Scientist: What stands out on this target, a type II toxin of the RelE/ParE family from Prevotellaceae, is a valine in one of its strands, because the binder's CDR3 loop pairs with that valine's backbone. Both chains are numbered sequentially as shown.

Target sequence: MKNWNAEYEKIRHRLEMMPTGYPFVPELQKWQKYRGAIIMKNFKIIYFYDEDSNLVRIVDLWDMRQDPRKLNMRARRIERKEYH

Starting nanobody (VHH): QVQLQESGGGLVQAGGSLRLSCAASGRIVDIYYIGWFRQAPGKEREFVATINWRGGSTYYTDSVKGRFTISRDNAKNTVYLQMNSLKPDDTAVYYCAASVFRSGPYYREEYYVYWGQGTQVTVSS

The predicted pose of the binder on its target:
């Protein structure tokens, strides 16, 4: 996989500088927290900014060519684990 | 950044065994999976095995099930791939790779952000 490390590090650095700099993910709008950064053309890094801890939490790498209902189901599983 | 360093590759006769090591350093708190891929000459790189760094669940490609075992030593930040009953078809450069993503298809190489330099495994007949 060519340049994944370099592309990921660019996004990670931008997130450190500006945690809310990427748009919300429309398919996950019901949680009002998930944002996405496009990487390598067809993929989106799914994350959220936890304002209380001032931390960016990287959640998923989403292939934008797949059914968006699959992304919603994966986010639902993550929400259940975080609400213990 | 995470740095991954493979070791343990070499030449072995068919039926033999090797143990590969992958030592991780840097921002290892960001890692969810560490796994192994391999690439034979003229072929595309393929998934071999991965381990969930936090939960310990392991996953293998079908052609190595029963022969290869992936394990971890969290005190040393190291993942091992024990390869038994080696076959000439196992000949490849083996790469250690790490994923920072909590969810998703752990067998796809684009899911892994950090990669080691690779270690050569050669299985003679």
């Amino acid at each position: 996989m060519k340049n994944w490390n370099a592309e990921y590090e660019k996004i990670r650095h931008r997130l450190e500088m500006m945690p809310t700099g990427y748009p919300f993910v429309p398919e996950l709008q019901k949680w009002q927290k998930y944002r996405g950064a496009i990487i390598m053309k067809n993929f989106k890094i799914i994350y959220f900014y936890d304002e209380d801890s001032n931390l960016v939490r990287i959640v998923d790498l989403w292939d934008m060519r797949q059914d968006p209902r699959k992304l919603n189901m994966r986010a639902r599983r993550i929400e259940r684990k975080e609400y213990h | 950044q995470v740095q991954l360093q493979e070791s343990g590759g070499g030449l072995v006769q068919a039926g033999g065994s090797l143990r590969l090591s992958c030592a991780a350093s840097g921002r290892i708190v960001d890692i969810y999976y560490i796994g192994w891929f391999r690439q034979a000459p003229g072929k595309e790189r393929e998934f071999v095995a991965t381990i969930n760094w936090r939960g310990g669940s392991t996953y293998y490609t079908d052609s190595v099930k029963g022969r290869f075992t992936i394990s971890r030593d969290n005190a040393k930040n190291t993942v091992y791939l024990q390869m038994n009953s080696l076959k000439p078809d196992d000949t490849a450069v083996y790469y250690c790779a790490a994923s920072v993503f909590r969810s998703g298809p752990y067998y796809r190489e684009e899911y892994y952000v950090y990669w080691g330099q690779g270690t050569q495994v050669t299985v003679s007949s």

The valine is V59. What holds the binder there?

Colleague: In the starting model, backbone hydrogen bonds run from binder residues R102 and S103 to V59. Around them, F101 packs on the target's I45, I58, D60 and L61, R102 forms a salt bridge with E82, and V113 and Y114 pack on N5 and Y8. No binding is measured here: every structure, and every change in affinity, is a computed prediction.

Scientist: Take R108→V/E109→D/Y114→S, all in CDR3. How does that design compare with the starting one?

Colleague: It is disfavored by the calculation, so the start remains the baseline. Before the change, R108 pairs with the target's D63 while sitting near the like-charged R65, E109 packs on M1, and Y114 packs on N5 and Y8 and hydrogen-bonds to E9. The model finds no reliable placement for the variant. Serine lacks tyrosine's ring, which may cost packing, but the three substitutions can't be separated.

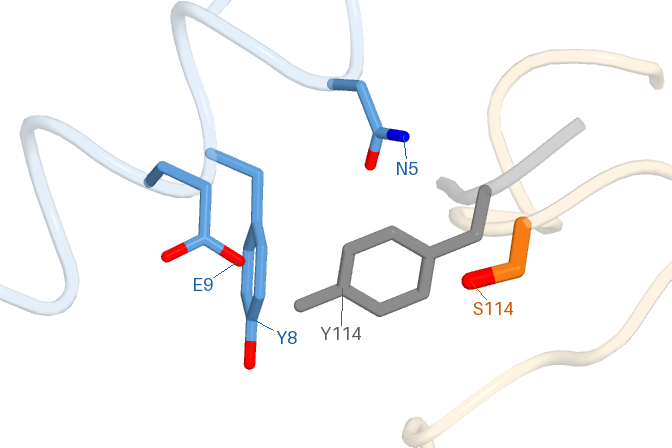
Close-up of Y114→S, with the old side chain in gray, the new one in orange and target residues N5, Y8 and E9 in blue. Dashes in these pictures mark polar contacts in a single prediction; some don't hold up in repeat predictions, and the text doesn't count them.

Scientist: And R102→S/E110→D/Y111→F, again in CDR3?

Colleague: The predicted effect is negative, and the baseline stays put. R102 packs on the target's V59 and K81 besides its salt bridge with E82. E110 packs on F43 but lies near D63, another negative charge, and Y111 packs on L61. The new contacts can't be read, since no trustworthy pose emerges. Serine is probably too small to replace arginine's packing, though the blame is shared among three changes.

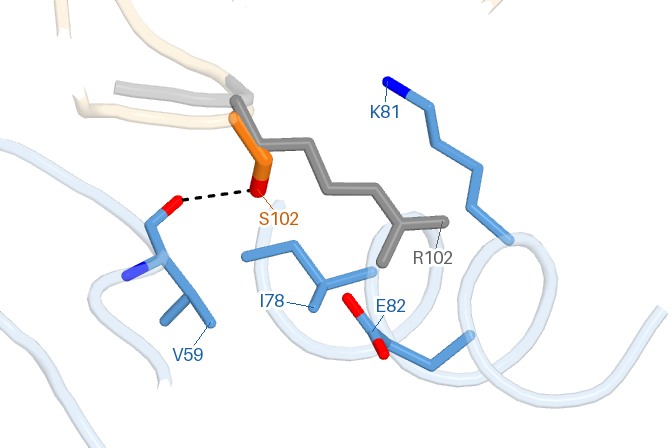
Close-up of R102→S, with target residues V59, I78, K81 and E82.

Scientist: What about P105→G/E109→A/V113→L in the same loop?

Colleague: This one is expected to be a weaker binder, so it is not carried forward. P105 only grazes the target's R74, E109 packs on M1, and V113 packs on N5 and Y8. The variant's pose is too uncertain to show what replaces those contacts, and nothing in them singles out a culprit.

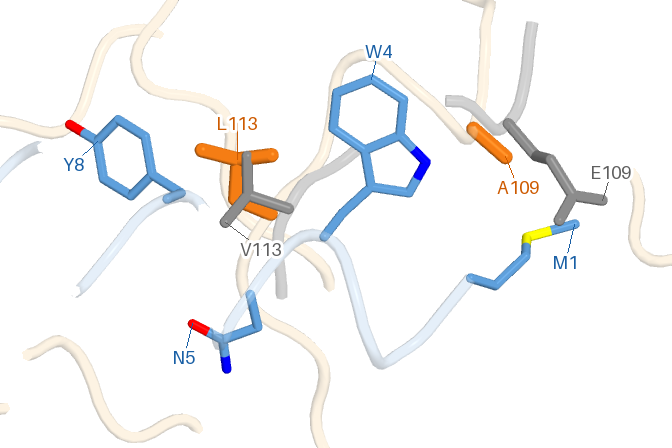
Close-up of V113→L and E109→A, with target residues M1, W4, N5 and Y8.

Scientist: R108→N on its own, then. It swaps a charged side chain for a neutral one.

Colleague: Predicted to be neutral, so the baseline is unchanged. Arginine's salt bridge with the target's D63 goes, but so does its crowding against the like-charged R65, and N108 makes no lasting contact. Those two losses may roughly cancel. Elsewhere, the binder's R102 now sits near R57, another positive charge.

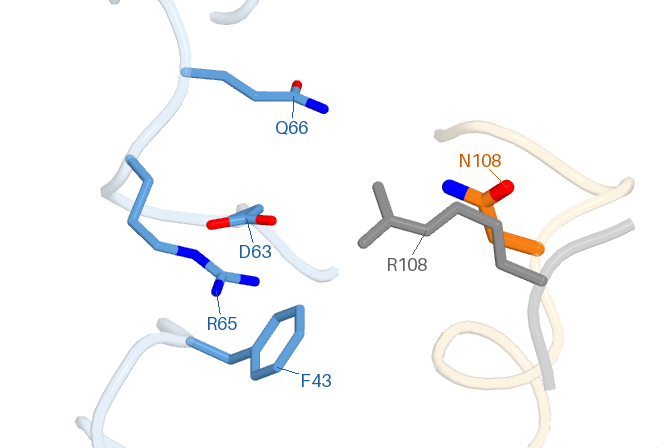
Close-up of R108→N, with target residues F43, D63, R65 and Q66.

Scientist: R102→Y, right beside the strand pairing?

Colleague: Predicted affinity barely moves, and the baseline stays as it is. Y102 keeps the backbone hydrogen bond to V59 and still packs on it, but gives up the packing on K81 and the salt bridge with E82. The binder's R108 also loses its bridge to D63, while F101 gains packing on V59 and E110 on L61. Tyrosine's large ring may make up for some of the lost charge pairing.

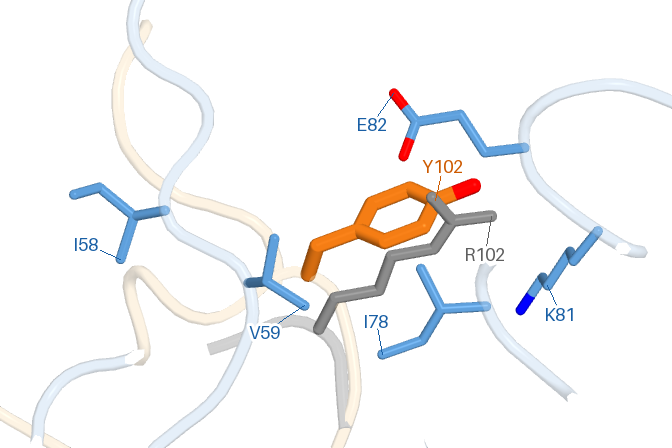
Close-up of R102→Y, with target residues I58, V59, I78, K81 and E82.

Scientist: Now E110→V, in CDR3, trading a negative charge for a small nonpolar side chain.

Colleague: It is favored by the calculation and becomes the new baseline. E110 packs on the target's F43 but sits near the like-charged D63. V110 packs on M40, F43 and L61, a largely nonpolar patch that probably suits it better than a charge. The gain comes despite losses elsewhere: R102's salt bridge with E82 and Y111's packing on L61.

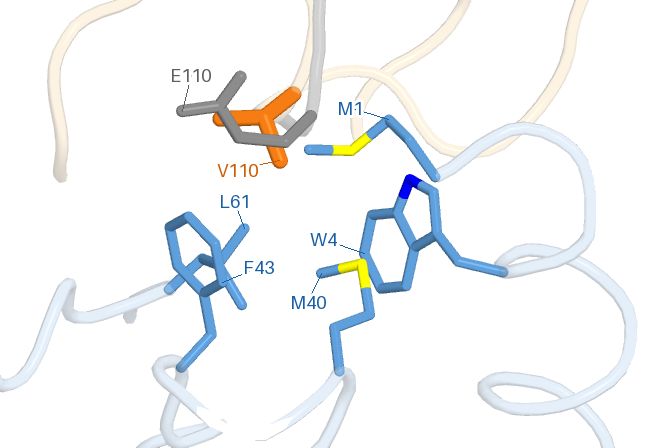
Close-up of E110→V, with target residues M1, W4, M40, F43 and L61.

Scientist: With V110 in place, does G55→W in CDR2 do anything?

Colleague: The calculation sees no real difference, so W55 is not kept. G55 has no steady contact with the target, and W55 only grazes K81. A large side chain that finds so little to pack against would be expected to add little.

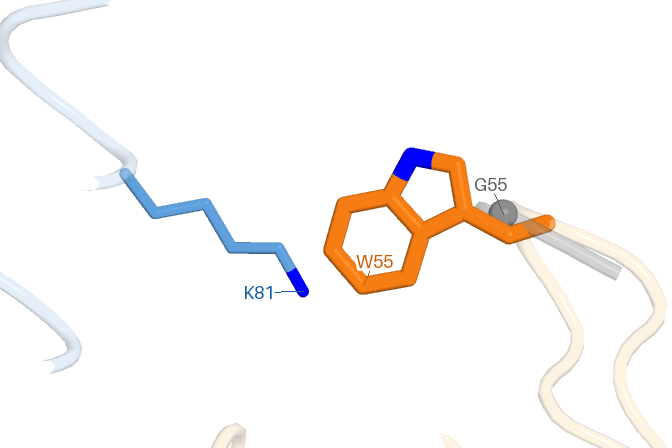
Close-up of G55→W, with target residue K81.

Scientist: And V113→L alone, one carbon larger?

Colleague: Predicted to be deleterious, so V113 stays in the baseline. Leucine packs on the same target residues as valine: W4, N5 and Y8. The differences lie elsewhere: the binder's Q1 no longer packs on E9, and R27 loses its packing on R12 and its salt bridge with E16. Those losses may explain the drop, since the direct contacts don't.

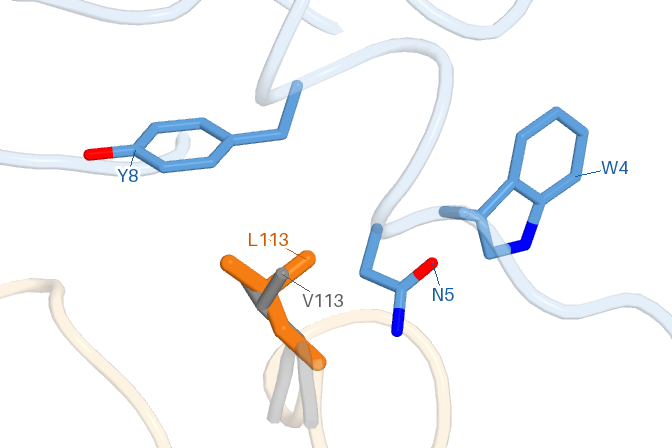
Close-up of V113→L, with target residues W4, N5 and Y8.

Scientist: If position 110 likes a nonpolar side chain, how about V110→F?

Colleague: That design is expected to be a weaker binder than the baseline, which keeps V110. F110 still packs on the target's F43 and L61 but loses M40. Phenylalanine is nonpolar too, so size is the likelier problem: the bulkier ring may fit less well.

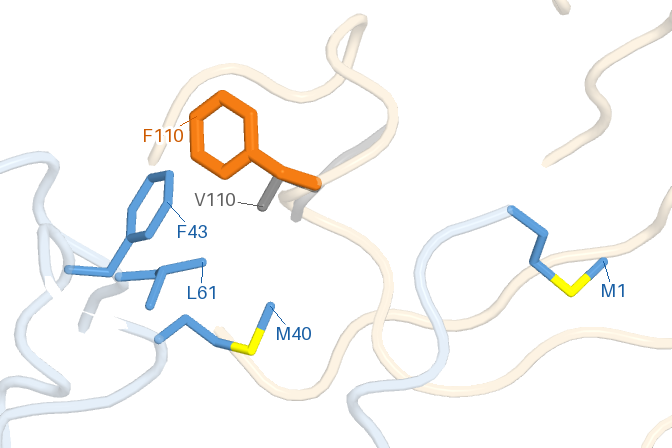
Close-up of V110→F, with target residues M1, M40, F43 and L61.

Scientist: Next door, Y111→F removes only a hydroxyl.

Colleague: Predicted affinity rises, and F111 joins V110 in the baseline. The residue itself makes only slight contact with the target's L61, before and after. What changes is R102, whose side chain now hydrogen-bonds to the backbone of I58 and regains the salt bridge with E82. Losing a polar group beside a nonpolar leucine may help, but the contacts don't show how this reaches R102.

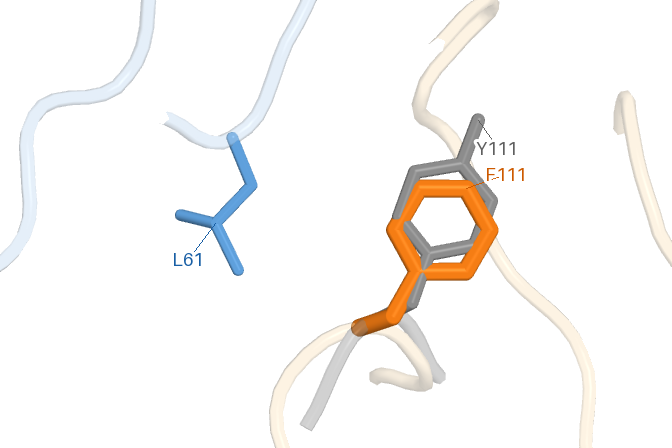
Close-up of Y111→F, with target residue L61.

Scientist: G104→E, also in CDR3, puts a negative charge near a target rich in arginine. Does it pay?

Colleague: No, the predicted effect is negative and G104 stays. Glycine lightly touches D60, L61 and R74. E104 does gain a salt bridge with the target's R77, and S103, F111 and Y114 pick up packing. But R108 loses its salt bridge with D63, and V110 loses M40. The new charge pair apparently doesn't repay what the shift costs.

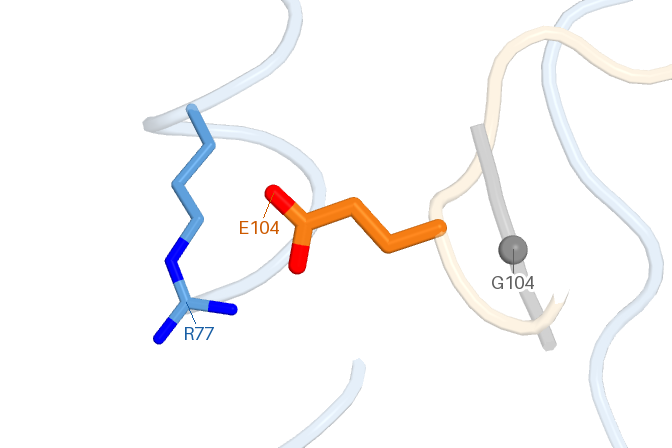
Close-up of G104→E, with the old binder laid onto the new pose and target residue R77.

Scientist: Y112→L/V113→Q/Y114→N, three neighbors at the end of the loop?

Colleague: Predicted to be strongly deleterious, so none is adopted. Y112 grazes the target's W4, V113 packs on W4, N5 and Y8, and Y114 packs on N5 and hydrogen-bonds to E9. The model can't settle on a pose for the variant. Polar Q113 is probably a poor match for the rings of W4 and Y8, but its share of the drop is unknown.

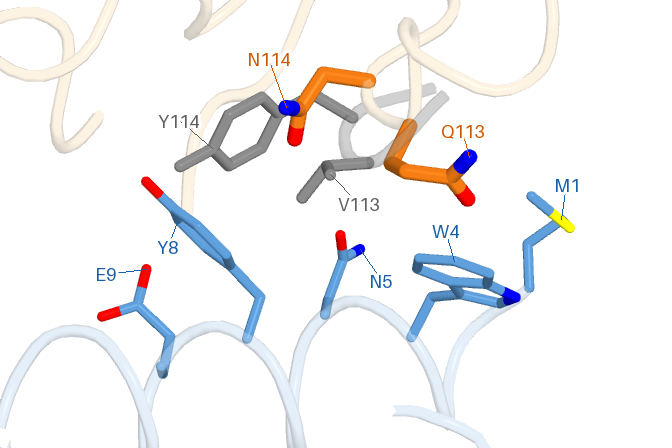
Close-up of V113→Q and Y114→N, with target residues M1, W4, N5, Y8 and E9.

Scientist: F101→M/E109→M/Y112→V?

Colleague: Predicted affinity falls sharply, and the baseline holds. F101 packs on the target's W4, I45, I58, D60 and L61, whereas E109 and Y112 only graze M1 and W4. No dependable pose comes back. Methionine is nonpolar but lacks an aromatic ring, which may matter at 101, though this design can't isolate it.

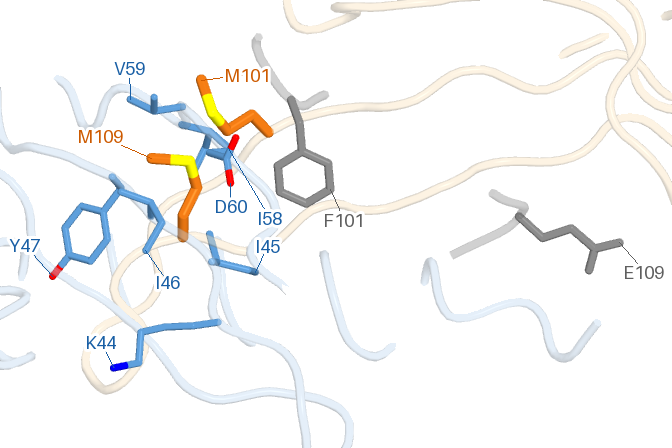
Close-up of F101→M and E109→M, with the variant laid onto the earlier design's pose and target residues K44, I45, I46, Y47, I58, V59 and D60.

Scientist: E109→L/F111→V/Y112→N leaves F101 alone. Is it any gentler?

Colleague: It is also heavily disfavored by the calculation, and nothing carries over. The original three make only slight contacts, with the target's M1, L61 and W4 respectively, and the variant's placement is unreliable. Such light contacts don't explain so large a drop.

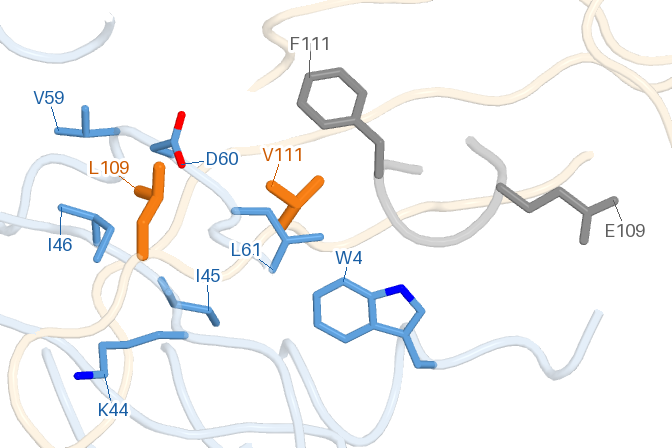
Close-up of E109→L and F111→V, with the variant laid onto the earlier design's pose and target residues W4, K44, I45, I46, V59, D60 and L61.

Scientist: Then test that position by itself: F101→L.

Colleague: It is expected to be a much weaker binder, so F101 stays. With only one change, the loss belongs to this position. Leucine is nonpolar but has no ring to set against W4, I45, I58, D60 and L61, and the model no longer places the binder with confidence. Aromaticity, or the size that comes with it, seems to matter here.

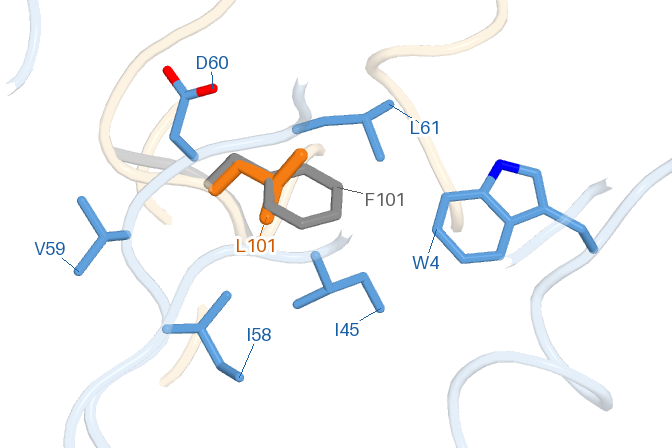
Close-up of F101→L, with the variant laid onto the earlier design's pose and target residues W4, I45, I58, V59, D60 and L61.

Scientist: Y32→Q/G55→W/V113→L spans CDR1, CDR2 and CDR3, and two of those are familiar.

Colleague: Together they are predicted to be beneficial, and all three enter the baseline. Residue 32 has no steady contact with the target before or after. W55 now packs on K81 and E82, and neighboring R54 forms a salt bridge with E82. L113 keeps W4, N5 and Y8, and its backbone hydrogen-bonds to N5. F101 also gains Y8, and V110 gains W4. W55 alone was neutral and L113 alone unfavorable, both before F111 was present, so the benefit may depend on context. No single substitution can claim it.

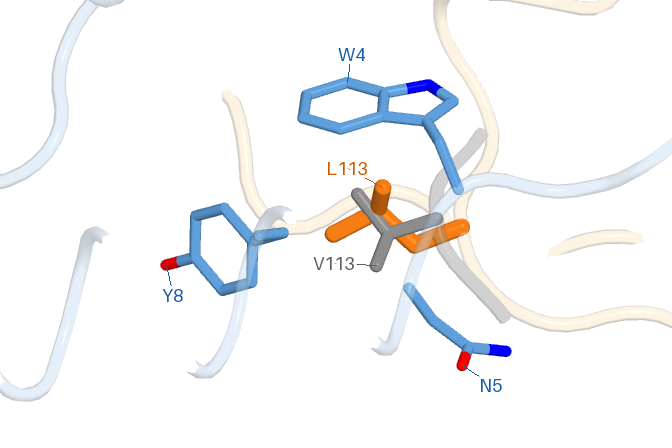
Close-up of V113→L, with target residues W4, N5 and Y8.

Scientist: So which design comes out on top?

Colleague: This last one, with Y32→Q, G55→W, E110→V, Y111→F and V113→L. It is predicted to bind far better than the start, with a confidently modelled interface.

Final design: QVQLQESGGGLVQAGGSLRLSCAASGRIVDIQYIGWFRQAPGKEREFVATINWRWGSTYYTDSVKGRFTISRDNAKNTVYLQMNSLKPDDTAVYYCAASVFRSGPYYREVFYLYWGQGTQVTVSS

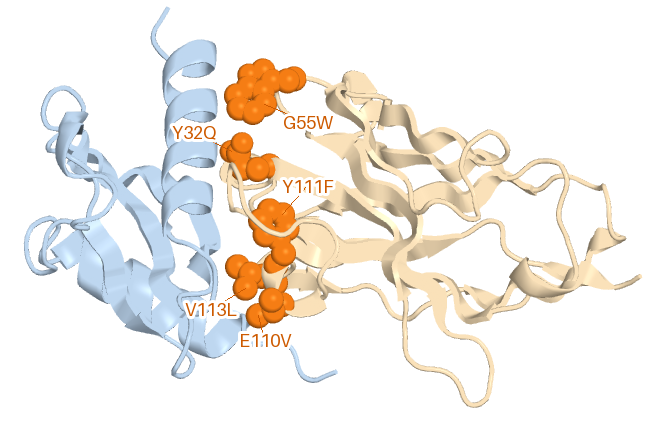
The whole final complex, with the target in pale blue, the binder in pale orange and the side chains that differ from the start as orange spheres.

Scientist: What does this target want from a binder, then?

Colleague: The predictions favor a CDR3 that pairs with V59 through the backbone of R102 and S103 and keeps phenylalanine at 101, against W4, I45, I58 and L61. That is the clearest lesson, as leucine alone there is strongly disfavored. Position 110 wants a compact nonpolar side chain: valine beats both glutamate, which sits near D63, and bulkier phenylalanine. At 111, phenylalanine beats tyrosine.

Scientist: And the less certain positions?

Colleague: At 113, stay nonpolar. Leucine is favored only alongside other changes, and glutamine appears only in a poor combination. Keep tyrosine at 114, though serine and asparagine were never tested alone. Arginine at 102 can reach E82, yet tyrosine was neutral in the starting design, as was losing R108's charge. Tryptophan at 55 can pack on K81 and E82, but its own value is unproven. Avoid glutamate at 104, and be wary of changing several CDR3 residues at once: every such design here is predicted to be worse.